Designing a nanobody against thioredoxin

A tryptophan sits just ahead of the active-site cysteines of thioredoxin, offering its broad, flat ring to anything that docks there. The target here is a thioredoxin from an unclassified member of the Enterobacteriaceae, and the binder is a nanobody modelled against that ring and the loops around it. Every structure below, and every gain, loss or tie, is computed rather than measured.

Target sequence: MQHQNNVIINLNNKNFQNEIKKNNLVLVDFWAEWCNPCKIFSKVLEEVFHKYENIIFTKLNIEKYKIIAEEYNIRSIPTILLFKNGNIIDKIIGSINKTQLENFLNKNLK

Starting nanobody: QVQLVESGGGLVQTGDSLRLSCAASGRTSSLYEMGWFRQAPGKERELVAAIRLSDGSTYYADFAKGRFTISRDNAKNMLYLRMSSLKPEDTAVYYCAAGGGSFGGGKVDLEIYWGQGTQVTVSS

Residues are numbered sequentially along each chain, not by an antibody scheme. At the start, the target's tryptophan, Trp34, lies against the nanobody's framework residue Phe37 and against Val108, Leu110 and Ile112 of CDR3, the third binding loop. That loop also forms backbone-to-backbone hydrogen bonds, joining Gly106, Val108 and Leu110 to the target's Ser95, Ile77 and Arg75, respectively.

All swaps are in the nanobody. Each mutant is built on, and compared with, the best design so far, called the baseline.

1. Y32S replaces a CDR1 tyrosine that has no lasting contact with the target. Predicted binding is much stronger, and this mutant becomes the baseline. Ser32 makes no lasting contact either, so the contacts do not explain the gain. An indirect effect on how the binding loops settle is one possibility.

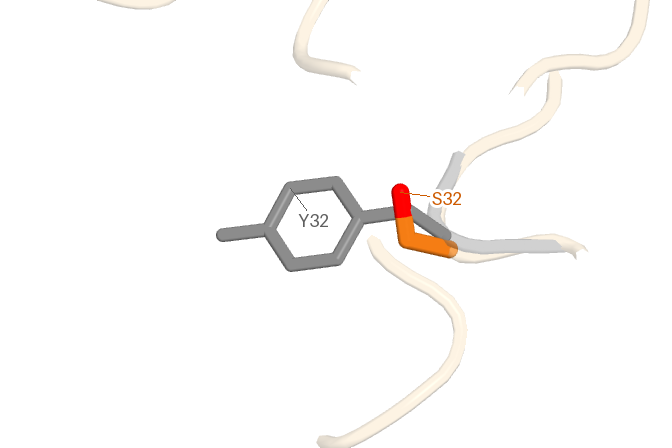
Y32S, with the old side chain in gray and the new one in orange; target residues, blue in close-ups, are too distant to appear here. The close-ups each come from a single predicted structure, whose polar contacts are dashed; a bond that most other predictions lack is treated as absent in the text.

2. G101Y puts a large aromatic ring on a CDR3 glycine that does not engage the target. The mutant scores far below the baseline and is dropped. It can no longer be placed on the target with confidence. The loop may need glycine's small size or unusual backbone freedom here to take its shape.

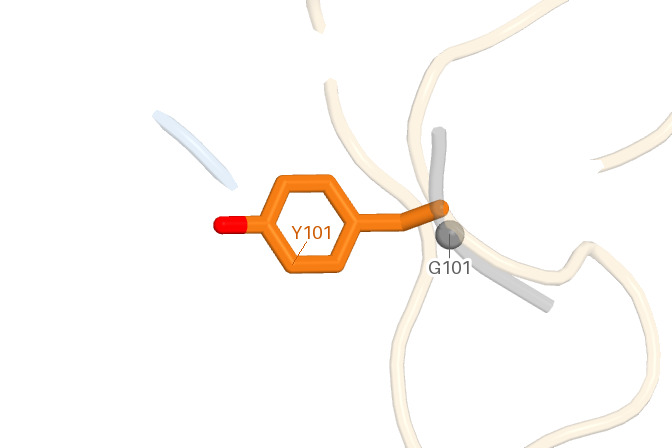
G101Y, with no target residue near enough to show.

3. R52L+G101Y+K107F changes Arg52 in CDR2 and Gly101, neither in steady contact, along with Lys107, which grazes the target's Pro37, Ser76, Ile77, Pro78, Ile93 and Gly94. The combination is far inferior by the score. No reliable complex emerges. Since G101Y does the same alone, the result says little about its companions.

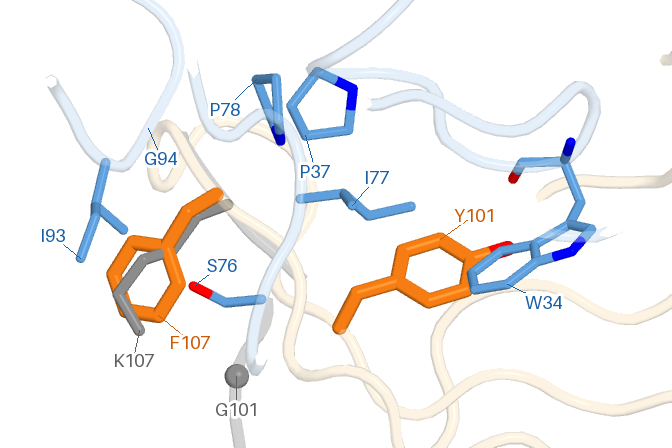
K107F and G101Y, with target residues including Trp34, Ser76 and Ile93.

4. R52L+D55S+K107F removes the charges of Arg52 and Asp55, CDR2 residues with no steady target partner, and again replaces the lightly touching Lys107. Predicted binding is weaker, so the baseline stays. Phe107 rests against the target's Ser76, while Leu52 and Ser55 find no partner. These contacts reveal no cause, and the three swaps cannot be separated.

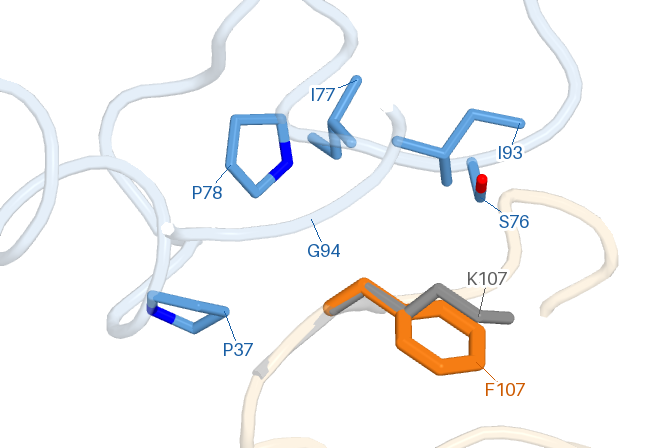
K107F near the target's Pro37, Ser76 and Ile93.

5. R52L+G106N pairs the same CDR2 swap with a change at Gly106, whose backbone hydrogen-bonds to the target's Ser95. The pair is predicted to impair binding and is discarded. Asn106 keeps the bond, and Leu52 still has no steady contact. Every mutant containing R52L has lost ground, but a side chain at position 106 could equally be straining the loop.

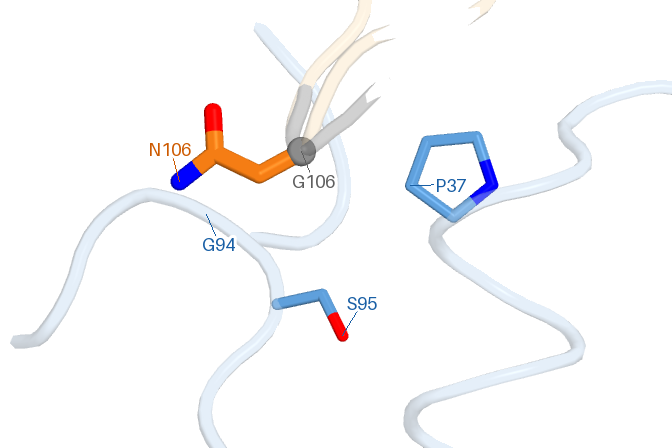
G106N beside the target's Pro37, Gly94 and Ser95.

6. E33S+G106N changes the nanobody's own Glu33, a CDR1 residue with no steady contact, together with the glycine bonded to the target's Ser95. This mutant scores far below the baseline, and its position on the target becomes uncertain. Two losses sharing G106N cast suspicion on the asparagine, although neither tests it alone.

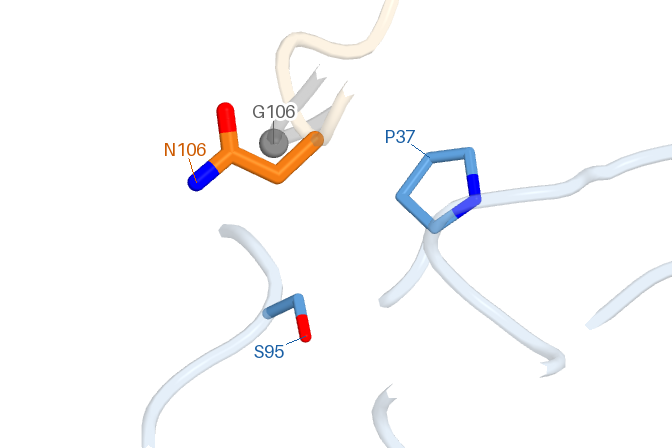
G106N with the target's Pro37 and Ser95.

7. E33S+K107F+I112V combines the same CDR1 swap with changes at Lys107, which skims the target around Ser76 and Ile93, and Ile112, which leans on the target's Trp34. The mutant is superior by the score, and all three swaps enter the baseline. Phe107 lies against Ser76, Val112 keeps the tryptophan contact, and Ser33 has no steady partner. Nearby, Val108 gains packing against the target's Cys35 and Ile77, while Leu110 leaves Ser76. CDR3 may be seated more snugly, but no single swap can take the credit.

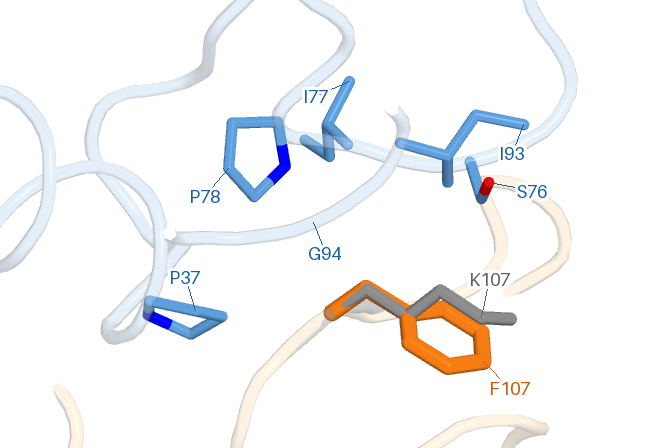
K107F among the target's Ser76, Ile77, Pro78 and Ile93.

8. G101Y returns on the updated baseline, where Gly101 still has no steady target contact. It is predicted to be very harmful and is again left behind. Once more there is no trustworthy docked structure. The same result in two backgrounds suggests that the loop itself cannot accommodate tyrosine here.

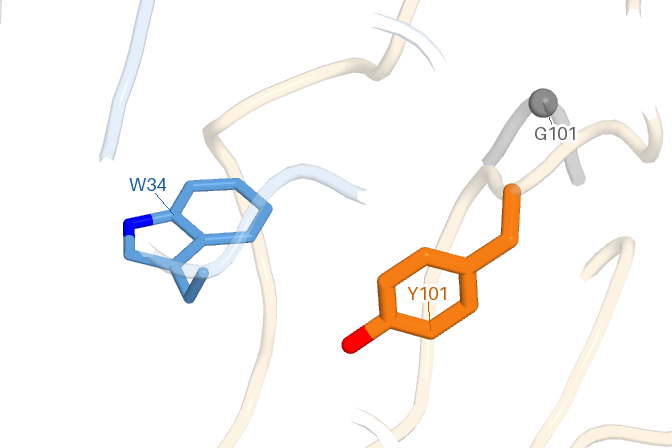
G101Y and the target's Trp34.

9. L31I+G105R alters Leu31 in CDR1, which has no regular contact, and Gly105 in CDR3, which brushes the target's Pro37. Predicted binding is much stronger, and both swaps are carried forward. Ile31 stays off the interface, and Arg105 only grazes the target's Pro37 and Ile40. The clearer changes are in neighbors: the Gly104 backbone gains a hydrogen bond to the target's Asn36, and Phe107 now packs against Ile93, though Val108 loses Pro37. The benefit may come from a shift in the loop, with each swap's share unknown.

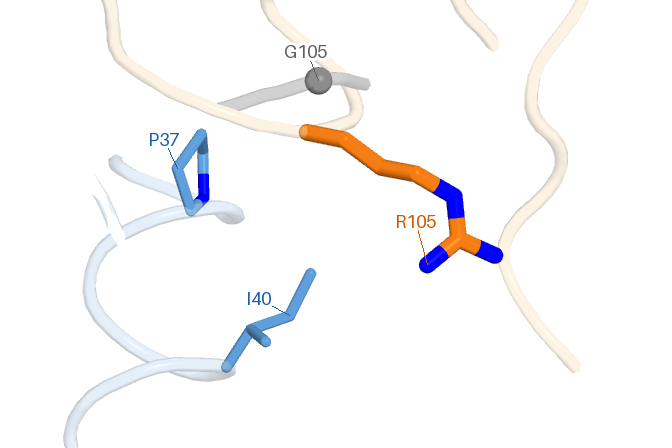
G105R next to the target's Pro37 and Ile40.

10. D109G removes a CDR3 side chain that lightly touches the target's Trp34, Arg75 and Ser76. The mutant scores below the baseline and is not kept. Gly109 retains those faint contacts, Val108 trades the target's Cys35 and Ile77 for Pro37, and Leu110 regains Ser76. Glycine may loosen the chain between Val108 and Leu110, whose backbones both bond to the target.

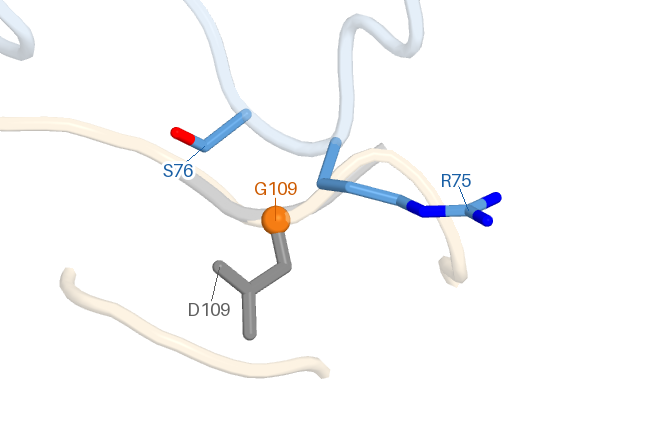
D109G alongside the target's Arg75 and Ser76.

11. G106S+D109N+L110V changes the glycine bonded to the target's Ser95, the lightly touching Asp109, and Leu110, which nestles among the target's Ile62, Ile74, Arg75 and Ile77. The set is predicted to impair binding severely. The backbone bonds survive, but Val110 packs against Arg75, Ser76 and Ile77 without reaching Ile62 or Ile74, and Phe107 loses the target's Ile93. Valine is probably too short for this hydrophobic patch, though the other swaps may contribute.

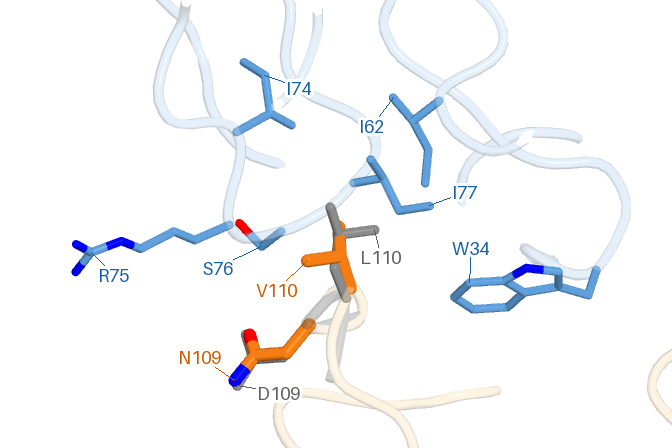
L110V and D109N, with target residues including Ile62, Ile74, Arg75 and Ile77.

12. F107Y adds a hydroxyl to the ring lying against the target's Ser76 and Ile93. The swap is predicted to be harmless but brings no clear gain, so the baseline keeps phenylalanine. Tyr107 has the same partners, which suggests that the ring does the work and the hydroxyl is simply tolerated.

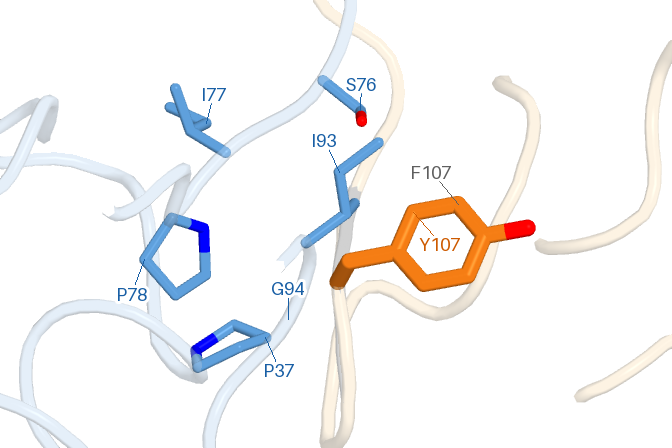
F107Y with the target's Ser76, Pro78 and Ile93.

13. Y59G+F103Q+G104M changes three residues around the target's Asn36. Tyr59 in CDR2 packs against it and hydrogen-bonds to it, Gly104 bonds to it through the backbone, and Phe103 brushes both it and neighboring Pro37. The mutant is far inferior by the score. With no dependable model of the complex, the cause is open: losing the tyrosine's contacts and crowding the loop at position 104 are both plausible.

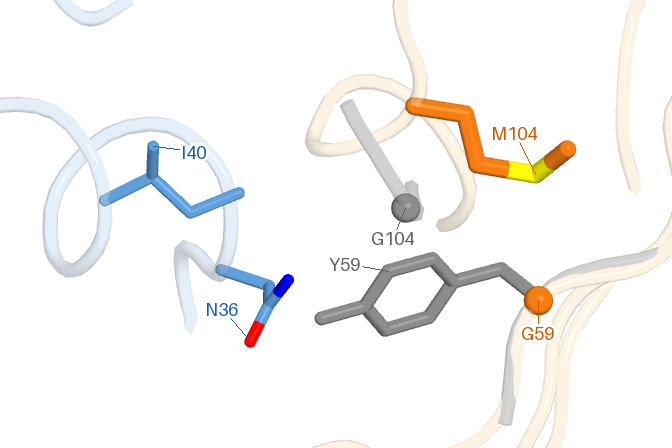
Y59G and G104M near the target's Asn36 and Ile40.

14. R105G+G106S+F107K restores two starting residues and puts serine between them. In the baseline, Arg105 grazes the target's Pro37 and Ile40, Gly106 bonds to Ser95, and Phe107 covers Ser76 and Ile93. Predicted binding is much weaker, and no convincing binding mode is found. Undoing parts of two earlier gains may be responsible, as may the loss of Gly106.

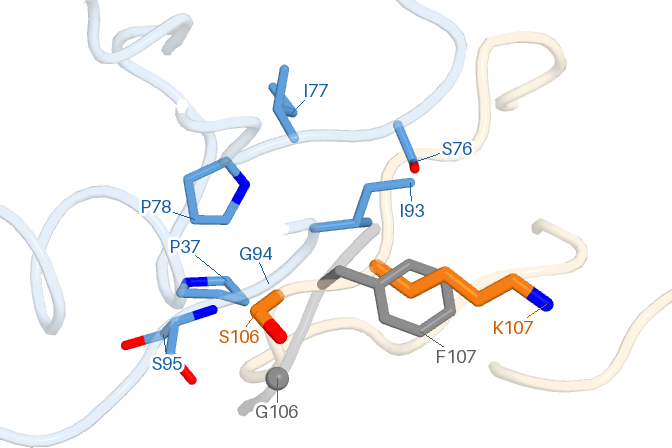
G106S and F107K, with target residues including Ser76, Ile93 and Ser95.

15. V108T exchanges a methyl group for a hydroxyl on the valine that sits against the target's Trp34, Cys35 and Ile77. The swap is predicted to be harmful, and valine stays. Thr108 keeps the backbone bond to Ile77 but packs only against Trp34. Because the two side chains have nearly the same shape, the likely problem is a polar group in a nonpolar setting.

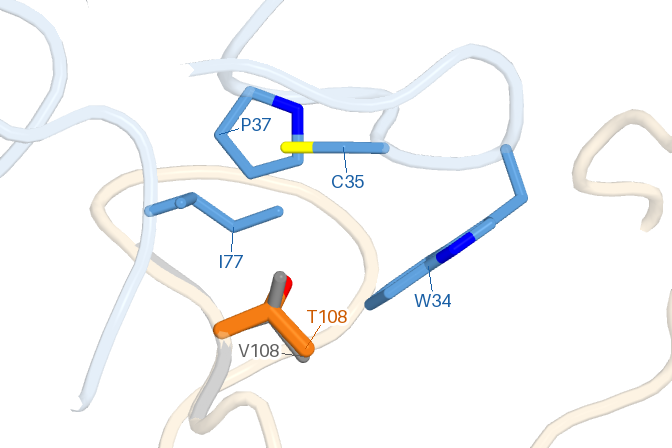
V108T among the target's Trp34, Cys35, Pro37 and Ile77.

16. D109I puts a branched hydrophobic residue in place of the aspartate that skims the target's Trp34, Arg75 and Ser76. It scores about level with the baseline, which is retained. Ile109 lightly touches Arg75 and Ser76, Leu110 picks up Trp34, and Val108 again trades the target's Cys35 and Ile77 for Pro37. That trade is therefore unlikely to explain the D109G loss by itself. The charge appears dispensable, while having a side chain may help steady the backbone.

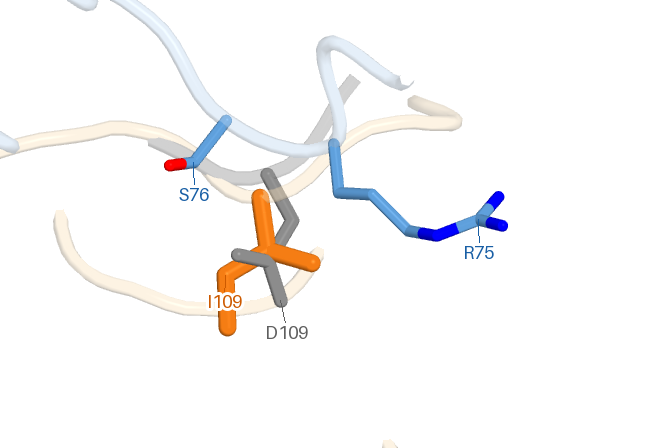
D109I beside the target's Arg75 and Ser76.

17. F107D replaces the ring resting on the target's Ser76 and Ile93 with a short, negatively charged side chain. The mutant scores far below the baseline. Asp107 still contacts both residues and even adds a hydrogen bond to Ser76, while Val108 loses its packing against the target's Ile77. The new bond probably cannot repay the lost aromatic surface and the cost of drawing a charge out of water.

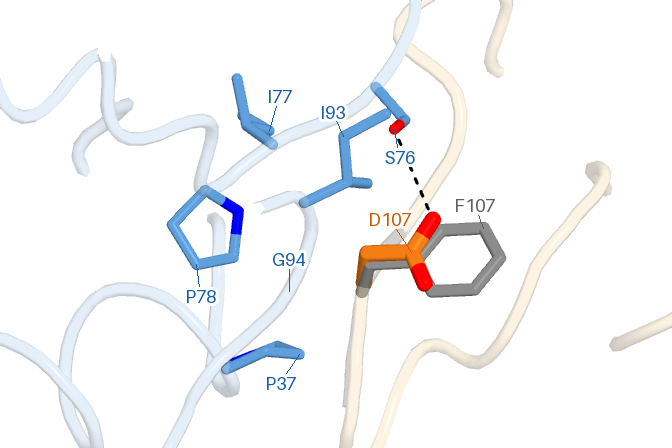
F107D near the target's Ser76, Ile77 and Ile93.

18. V108S places a small polar residue where valine meets the target's Trp34, Cys35 and Ile77. Predicted binding is much weaker, and the complex cannot be modelled reliably. Serine is polar like threonine but also gives up bulk, so its larger penalty fits a site that needs nonpolar filling.

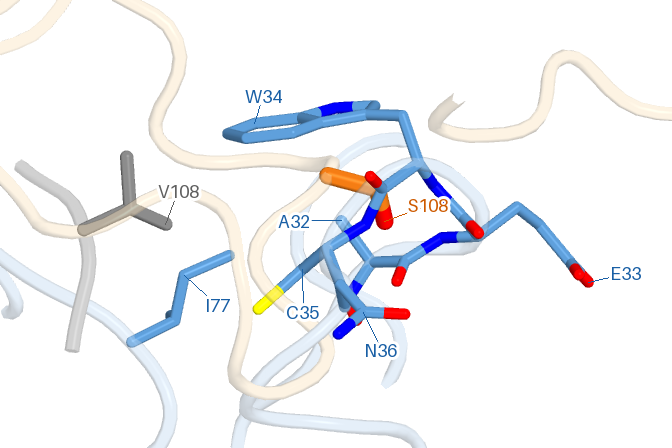
V108S, with target residues including Trp34, Cys35 and Ile77.

19. F103V+R105H changes two lightly engaged residues: Phe103 brushes the target's Asn36 and Pro37, and Arg105 brushes Pro37 and Ile40. The pair is predicted to impair binding greatly, leaving the baseline unchanged. The mutant has no well-defined placement on the target. Such faint contacts do not account for so large a loss, and one or both residues may instead support the loop's shape.

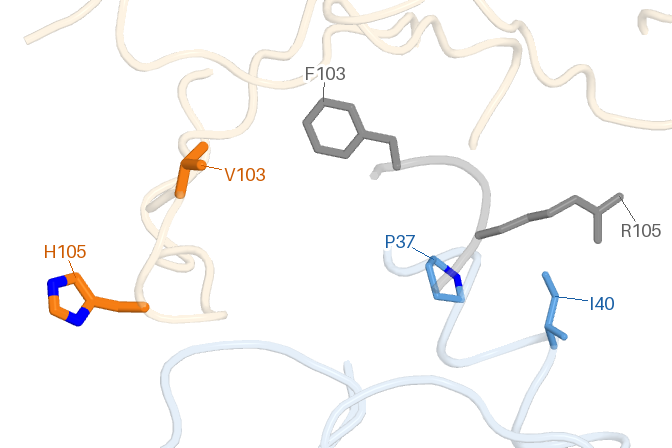
R105H and F103V with the target's Pro37 and Ile40.

The best design overall is mutant 9, which carries L31I+Y32S+E33S+G105R+K107F+I112V. It scores far above the starting nanobody, and its interface is predicted with confidence.

Final nanobody: QVQLVESGGGLVQTGDSLRLSCAASGRTSSISSMGWFRQAPGKERELVAAIRLSDGSTYYADFAKGRFTISRDNAKNMLYLRMSSLKPEDTAVYYCAAGGGSFGRGFVDLEVYWGQGTQVTVSS

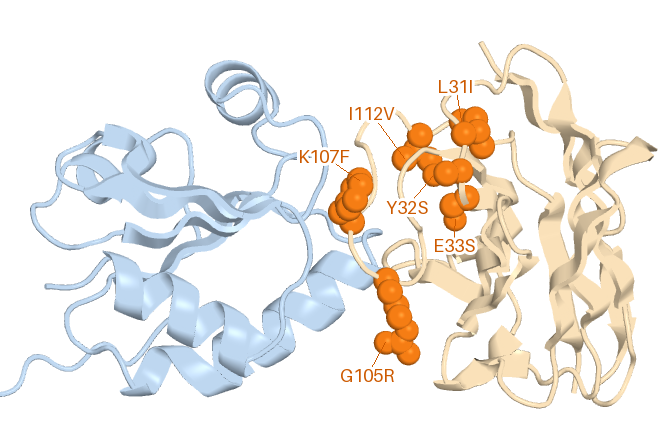
The final complex, with the target in pale blue, the nanobody in pale orange and the side chains that differ from the start as orange spheres.

For this target, the predictions favor a CDR3 that bonds its backbone to the target's Ser95, Ile77 and Arg75 while laying nonpolar side chains alongside. Nanobody position 107 suits an aromatic ring, phenylalanine or tyrosine, against the target's Ser76 and Ile93. Position 108 suits valine against Trp34, Cys35 and Ile77. Position 110 appears to need leucine's reach toward Ile62 and Ile74, though that evidence comes from a combined mutant. Around this core, the nanobody's Phe37 and Val112 cover the target's Trp34, and its Leu47, Tyr59 and Gly104 meet the target's Asn36.

The predictions also favor serine at nanobody position 32 and glycine at 101, although neither steadily touches the target. Keeping Phe103, Arg105 and Gly106 looks prudent, on the weaker evidence of grouped swaps, while position 109 accepts either aspartate or isoleucine. The changes to avoid, by these estimates, are a polar side chain at 108, aspartate at 107, glycine at 109 and a bulky tyrosine at 101.